# A minibinder against Branchiostoma mitochondrial glutaredoxin-2

Target sequence: MAAASVRCLVKSLVSSHRVMVFSKSTCPFCMMAKDVLSEAGVPQPKVLELDHIEEGQQVQDALFELTGIRTVPNIFISGKCIGGGTDTARLYETGELQQLLTEAGVLKKQEDS

Starting binder: PSPGMSEEEQEEMYEKILDSEEAEEALEELKKRFDDEEARAYIEEFKEFLKLVRRSRRFREQQEEMLKRFLKMLLQ

Here is the predicted structure of the unmutated complex.
């Protein structure tokens, strides 16, 4: 019962926001991911802090079923999971994160050249 | 019990683990101490984090505080 309701919540959040972050306020990887997104030009993604809600473990379980990722953060761009905090950082280092954000309509193309 | 490892010796060990492939072995030993699948998954995440730290000096400098926090946990 609760699992089906939580799965709907997760699906709604990832489809309603161009950048969605499932997070815990106590996780350093979550802080890293938010910092990386800010550096990439997204200082305020949509964030759900799972340690602040009673359904947090159920949300994490639903995320694991949907993505294969058991940990937080779990990050989505335009409804597509891009991975966890280290995955996000890796994409930033390669320039791929910036490309994904541009394709999602979150970033404007660079015009300073 | 011995307080034989000073803070300087701990820092030196932190730097040694950061610069060596032996960190993965130490993390596997740490993982055996946890029964929680989520905790084990975080240790795997940290292994990937260290790989990125080794390949990018820019990233390492950005994440210096987080790196020290995790290395301290590893060496307790």

The site on this glutaredoxin centres on a hydrophobic patch of target residues P28, F29 and M32. Around it lie the target's R70–V72 loop, its K24 and Q60, and its helix bearing T86, A89, R90 and E93. The binder meets this surface mainly through helices 3 and 4.

All structures and effects on binding here are computed, with nothing measured at the bench. Each candidate derives from the baseline, the best design so far, which is initially the starting binder. Residues belong to the binder unless marked as the target's.

## The hydrophobic patch and its polar rim

The first candidate is S2P/F46M/F59Q. Loop residue S2 has no steady contact, F46 in helix 3 rests on target F29, and F59 in helix 4 covers target M32 and A89. The set is predicted to match the baseline and is not kept. M46 retains its partner while P2 and Q59 have none, suggesting that neither ring is indispensable.

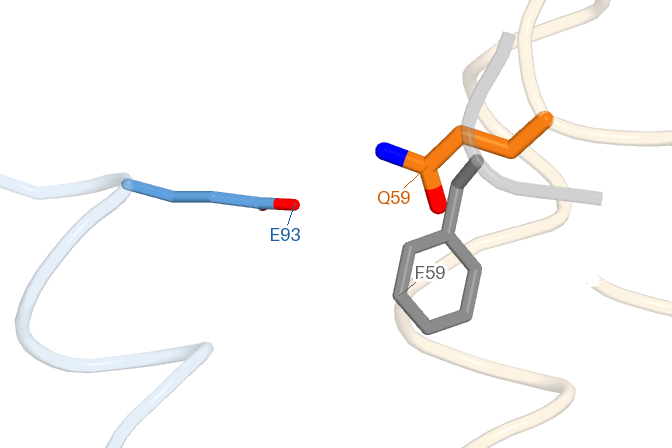
F59Q near target E93, with the old binder overlaid on the new pose, the old side chain gray, the new orange and the target blue. These views use one predicted model apiece and draw its polar contacts as dashes; the description keeps to bonds found in a majority of the models.

E38K/E45D/F46N alters helix 3, where E38 forms a salt bridge with target K24 and a hydrogen bond with target Q60. E45 hydrogen-bonds to target T86, including its backbone, and joins F46 against target F29. The computed consequence for complex formation is a large loss. No reliable pose emerges, though placing lysine opposite lysine is one plausible cost.

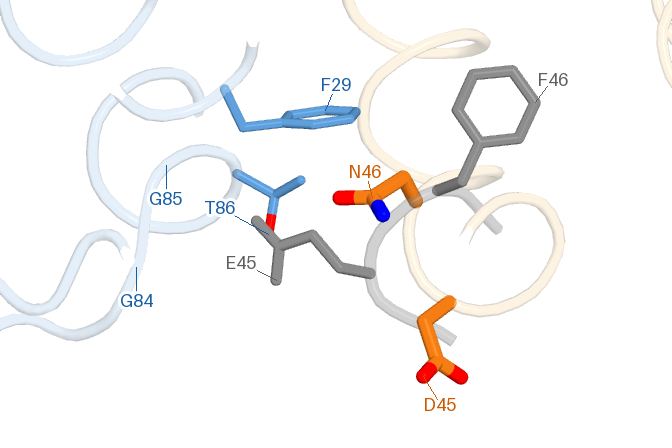
E45D and F46N with target F29, G84, G85 and T86.

E45R/S56E/F59L replaces the glutamate bonded to target T86, the loop serine bonded to target E93, and the ring on target M32. As modelled, the binder may well bind less avidly. R45 stays on target F29 and pairs with target D87, while E56 and L59 make no lasting contact. The new salt bridge apparently cannot repay the lost hydrogen bonds and packing.

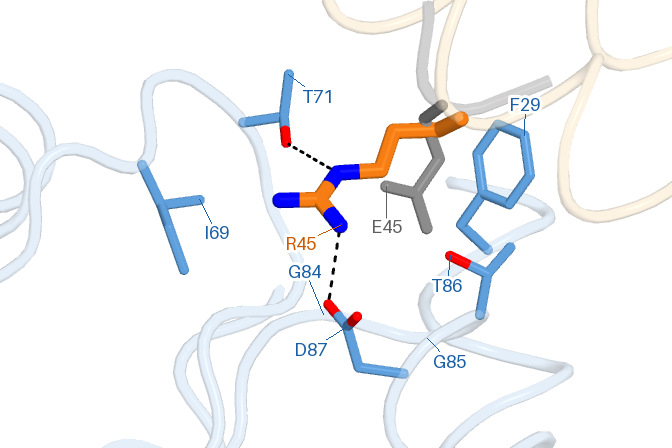
E45R among target F29, T71, T86 and D87.

Y42K/S56L/F70R changes Y42 in helix 3, which lies against target F29, T71 and V72 and hydrogen-bonds to the backbone of the last. S56 bonds to target E93, and F70 in helix 4 touches target P28. The candidate is predicted to underperform the baseline by far. Its placement is uncertain, but both new charges would probably sit badly on nonpolar surface.

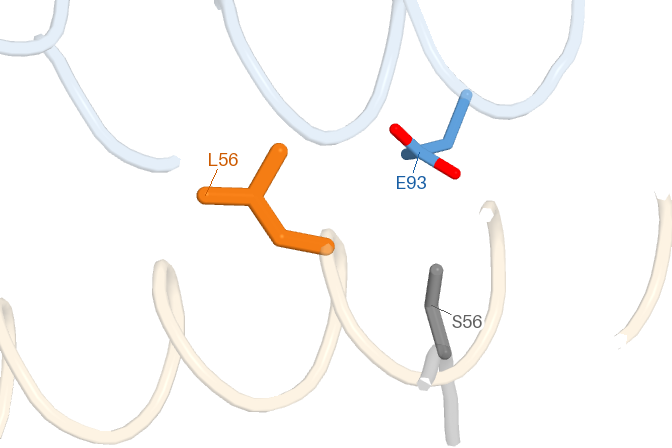
S56L near target E93, with the variant overlaid on the earlier pose.

E37W/F49Q/S56Y removes the helix 3 salt bridge from E37 to target R70, the F49 ring on target F29 and M32, and the serine facing target E93. Predicted complex formation suffers greatly. With no dependable pose, the cause could be added bulk, a polar amide over the hydrophobic patch, or both.

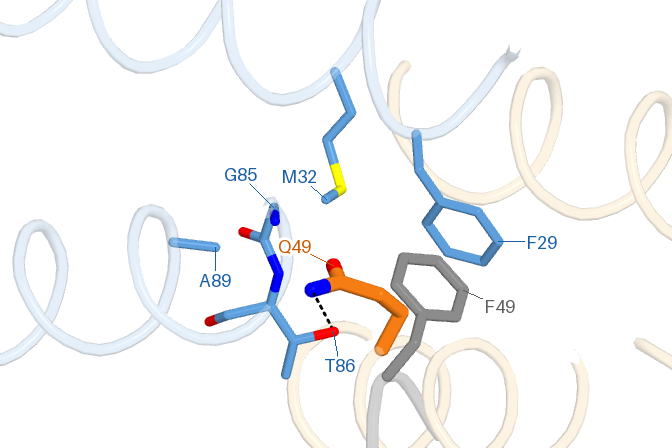
F49Q with target F29, M32, T86 and A89.

E37Q/F46V/M66G changes the partners of target R70 and F29, along with M66 in helix 4, which spans target P28 and F29. The binder is expected to bind less avidly. Q37 keeps its packing without the salt bridge, V46 still reaches target F29, and G66 loses contact. Glycine probably leaves a gap and may also loosen the helix.

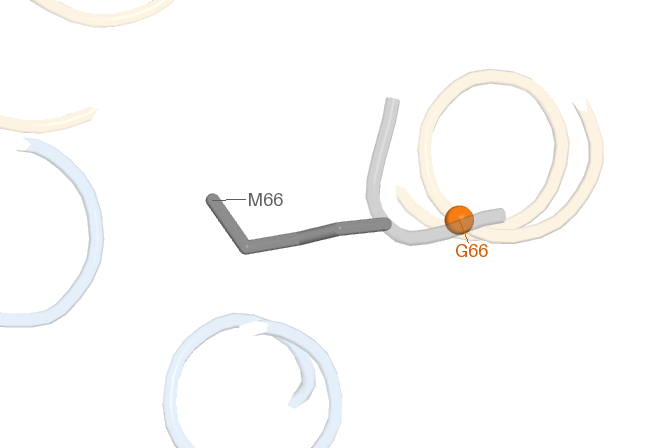
M66G, with the old binder overlaid on the new pose.

## Helix 3 along the target's loops and T86

In E48Y/F49T/R69F, E48 starts out paired with target R90, F49 lies on the hydrophobic patch, and R69 in helix 4 has no regular partner. The set falls far below the baseline in the prediction. Y48 hydrogen-bonds to target R90, T49 bonds to target T86, and F69 meets target P28. These additions may not offset the packing lost between position 49 and target F29, and between F59 and target M32.

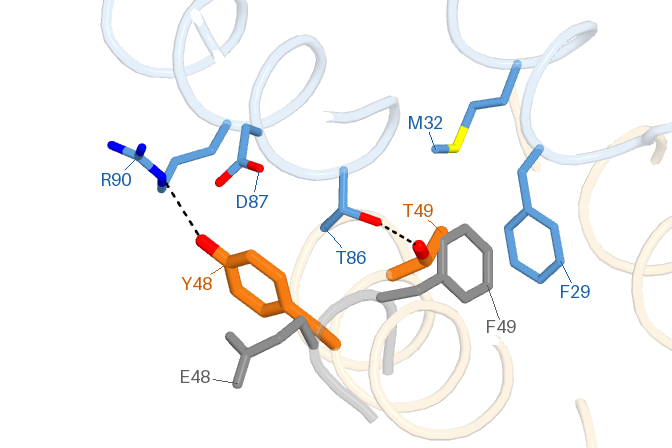
F49T and E48Y with target F29, M32, T86 and R90.

E38I/Y42W/R58E replaces the acid paired with target K24, the tyrosine bonded to target V72, and a helix 4 arginine with no steady contact. The modelled effect on complex formation is a large loss, and the pose is unresolved. Isoleucine cannot form a salt bridge, and tryptophan may be too bulky for the tyrosine's place.

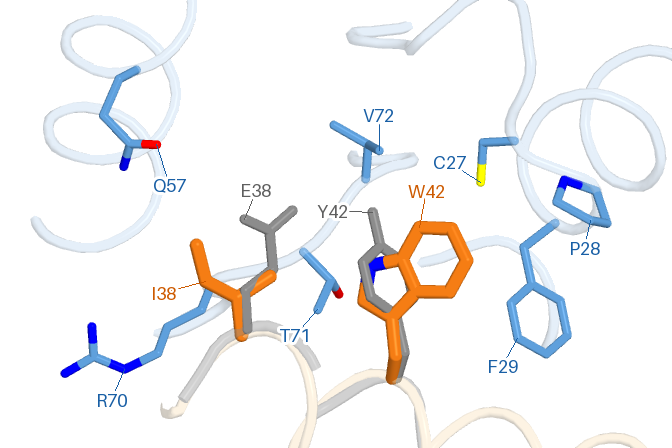
Y42W and E38I with target F29, R70, T71 and V72.

E48Q/F49A/Q62R neutralises the partner of target R90, strips the ring from target F29 and M32, and changes Q62 in helix 4, which grazes target E39 and E93. The model suggests far less avid binding. Q48 and A49 only brush the target, R62 is unengaged, and F59 leaves target M32. An underfilled interface is the likely problem.

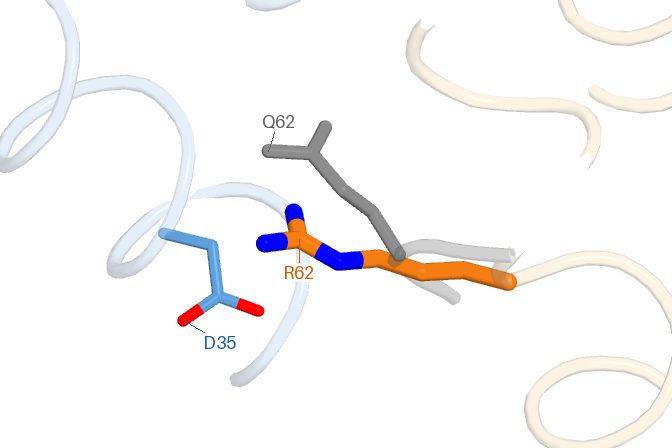
Q62R near target D35, with the old binder overlaid on the new pose.

E38D/A41G/E45D shortens the acids that reach target K24 and T86, and trims A41, which skims target R70 and T71. It is predicted to trail the baseline by a wide margin, with no trustworthy pose. Since charge is preserved, reach may matter, although glycine could also make helix 3 more flexible.

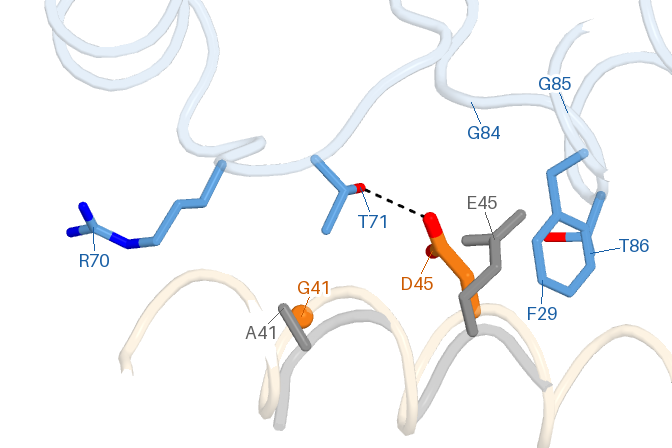
E45D and A41G with target F29, R70, T71 and T86.

Y42T/R58H/F59H changes the tyrosine against target V72, the unengaged R58, and the ring on target M32 and A89. Computed complex formation drops sharply. The pose is too uncertain to read, but threonine is probably too short to supply tyrosine's packing and backbone hydrogen bond.

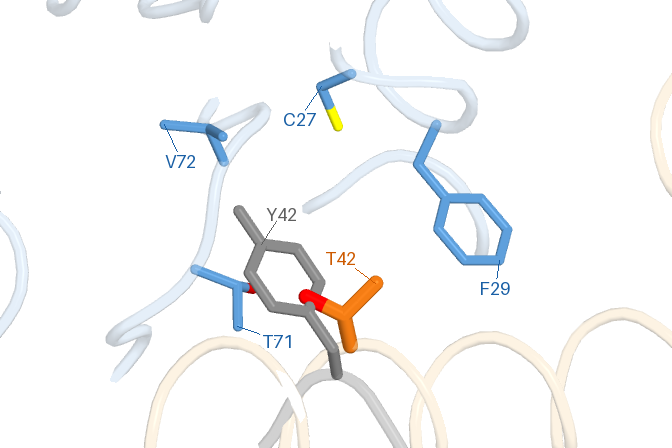
Y42T with target C27, F29, T71 and V72.

E45L/F49L/F59V puts aliphatic side chains in place of the acid on target T86 and both rings on target M32. Binding is expected to be far less avid, and no convincing pose is found. Leucine cannot reproduce glutamate's hydrogen bonds, so hydrophobicity alone seems insufficient here.

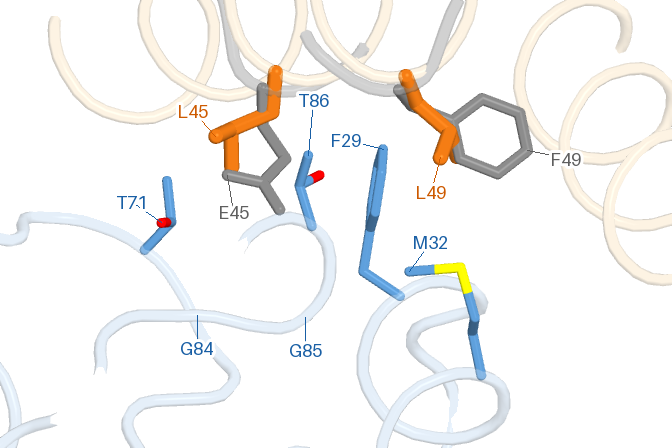
E45L and F49L with target F29, M32, G85 and T86.

Y42H/S56H/F59H installs histidine at positions touching target V72, E93 and M32, respectively. Its predicted standing is far below the baseline, and it has no settled placement. Histidine is aromatic, but it may lack the length and nonpolar surface of the rings it replaces.

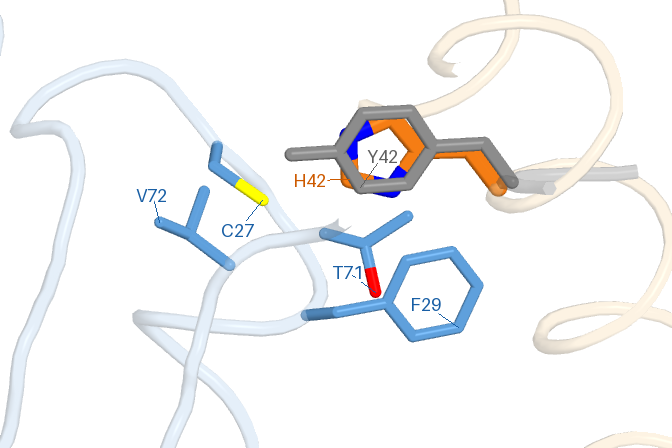
Y42H with target C27, F29, T71 and V72.

## The flanks at target R90 and P28

E48K/L52A/F70D reverses the charge facing target R90, shrinks the helix 3 leucine on target A89 and R90, and replaces the ring on target P28. The predicted consequence is a loss in complex formation. K48 pairs with target D87 and A52 still touches target R90, but D70 approaches target D35 and E45 nears target D87. Repulsion probably contributes, as may the lost bond from E45 to the backbone of target T86.

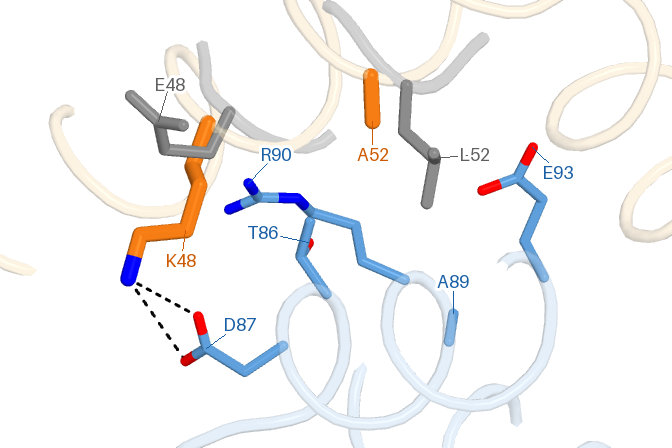
L52A and E48K with target T86, D87, A89 and R90.

F49N/L52W/F70L changes the residues covering target F29 and M32, target A89 and R90, and target P28. By the model, the binder may well hold on less avidly. N49 makes only glancing contact, W52 keeps target R90, and L70 shifts to target F29. Both F59 and Q63 leave target M32, pointing to poorer coverage of the patch.

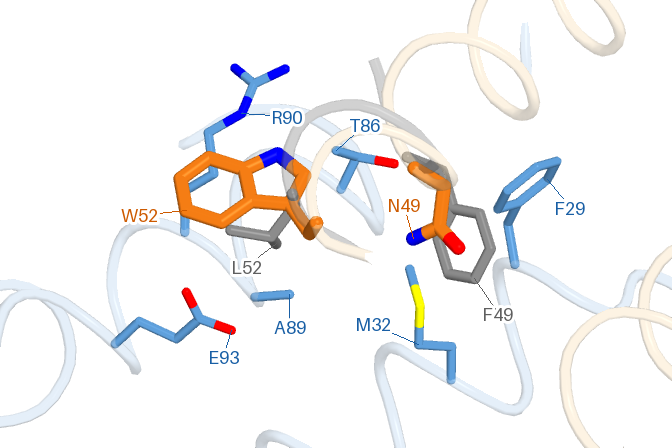
L52W and F49N with target F29, M32, A89 and R90.

## Helix 3 from target M32 to K24

K32A/F46M/L50V changes the ring on target F29 and two residues without steady target contact, K32 in helix 2 and L50 in helix 3. It is predicted to outperform the baseline by far and takes its place. M46 stays on target F29, while A32 and V50 remain off the interface. R58 gains a salt bridge to target E39, F59 reaches target V36, and S56 settles against target E93, although some packing is lost, including F49 on target F29. The helices may have reseated, but no single change can be credited, and F46M also appears in the neutral first candidate.

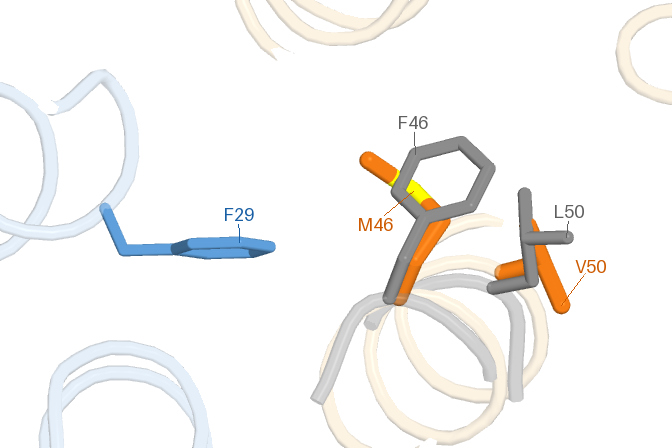
F46M and L50V with target F29.

D19N/A41G/F49Y builds on that design. Loop residue D19 has no steady partner, A41 skims target R70 and T71, and F49 now rests on target M32. The computed result is a gain in complex formation, and this becomes the baseline. N19 stays unengaged, G41 grazes target T71, and Y49 keeps target M32. Tyrosine preserves the aromatic packing, but these contacts do not explain the gain.

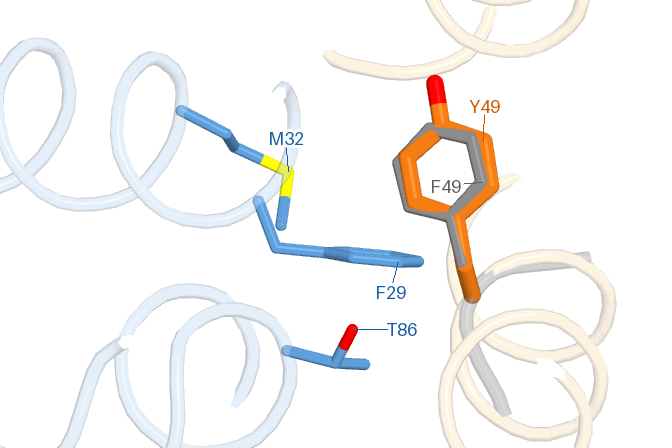
F49Y with target F29, M32 and T86.

E37L/E38S/M66V changes E37 on target R70, E38 between target K24 and Q60, and M66, now across target P28, F29 and M32. Less avid binding is predicted, so the baseline stands. L37 keeps its packing, but S38 loses both polar links and V66 only brushes the patch. Either shortened side chain could account for the decline.

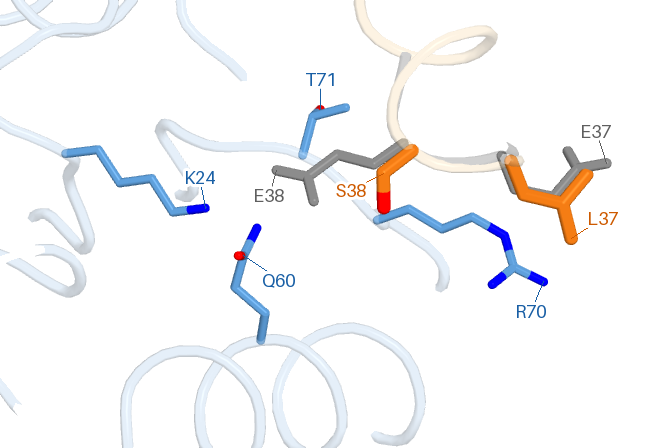
E38S and E37L with target K24, Q60, R70 and T71.

## The whole interface

The best design carries K32A/F46M/L50V and D19N/A41G/F49Y. It is predicted to be far better than the starting binder, with a confidently modelled interface.

Final sequence: PSPGMSEEEQEEMYEKILNSEEAEEALEELKARFDDEEARGYIEEMKEYVKLVRRSRRFREQQEEMLKRFLKMLLQ

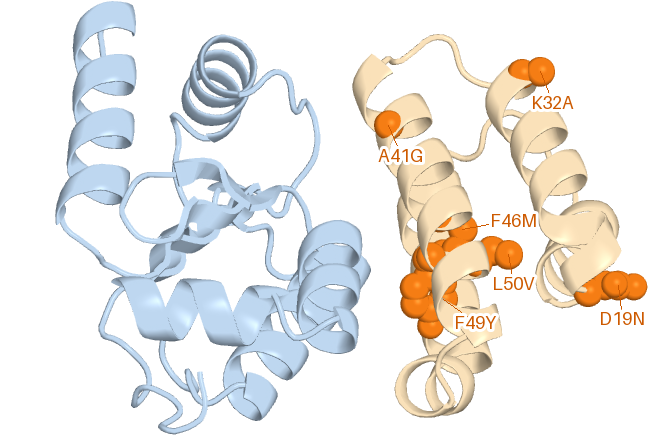
The final complex, with the target pale blue, the binder pale orange, and side chains that differ from the start as orange spheres.

The predictions favor three polar anchors on helix 3: E38 for target K24 and Q60, Y42 for the backbone of target V72, and E45 for the backbone of target G85 and T86. Every candidate replacing one of them fares worse, even with similar chemistry. Changes always come in groups, however, so each position's importance is an inference.

Over the hydrophobic patch, the models favor methionine or phenylalanine at 46 against target F29, tyrosine or phenylalanine at 49 against target M32, and methionine at 66. R69, F70 and M73 complete the cover around target P28 and F29. At the edge, S56 meets target E93, R58 pairs with target E39, and F59 spans target M32, V36 and A89, though one early candidate loses that ring at no net cost. Positions outside the interface also merit variation, since both improved sets include them.

The predictions argue against shortening the anchors, putting small side chains at 49 or 66, and placing charge at 42 or 70. They favor keeping the patch covered and the backbone hydrogen bonds intact over trading either for a new salt bridge.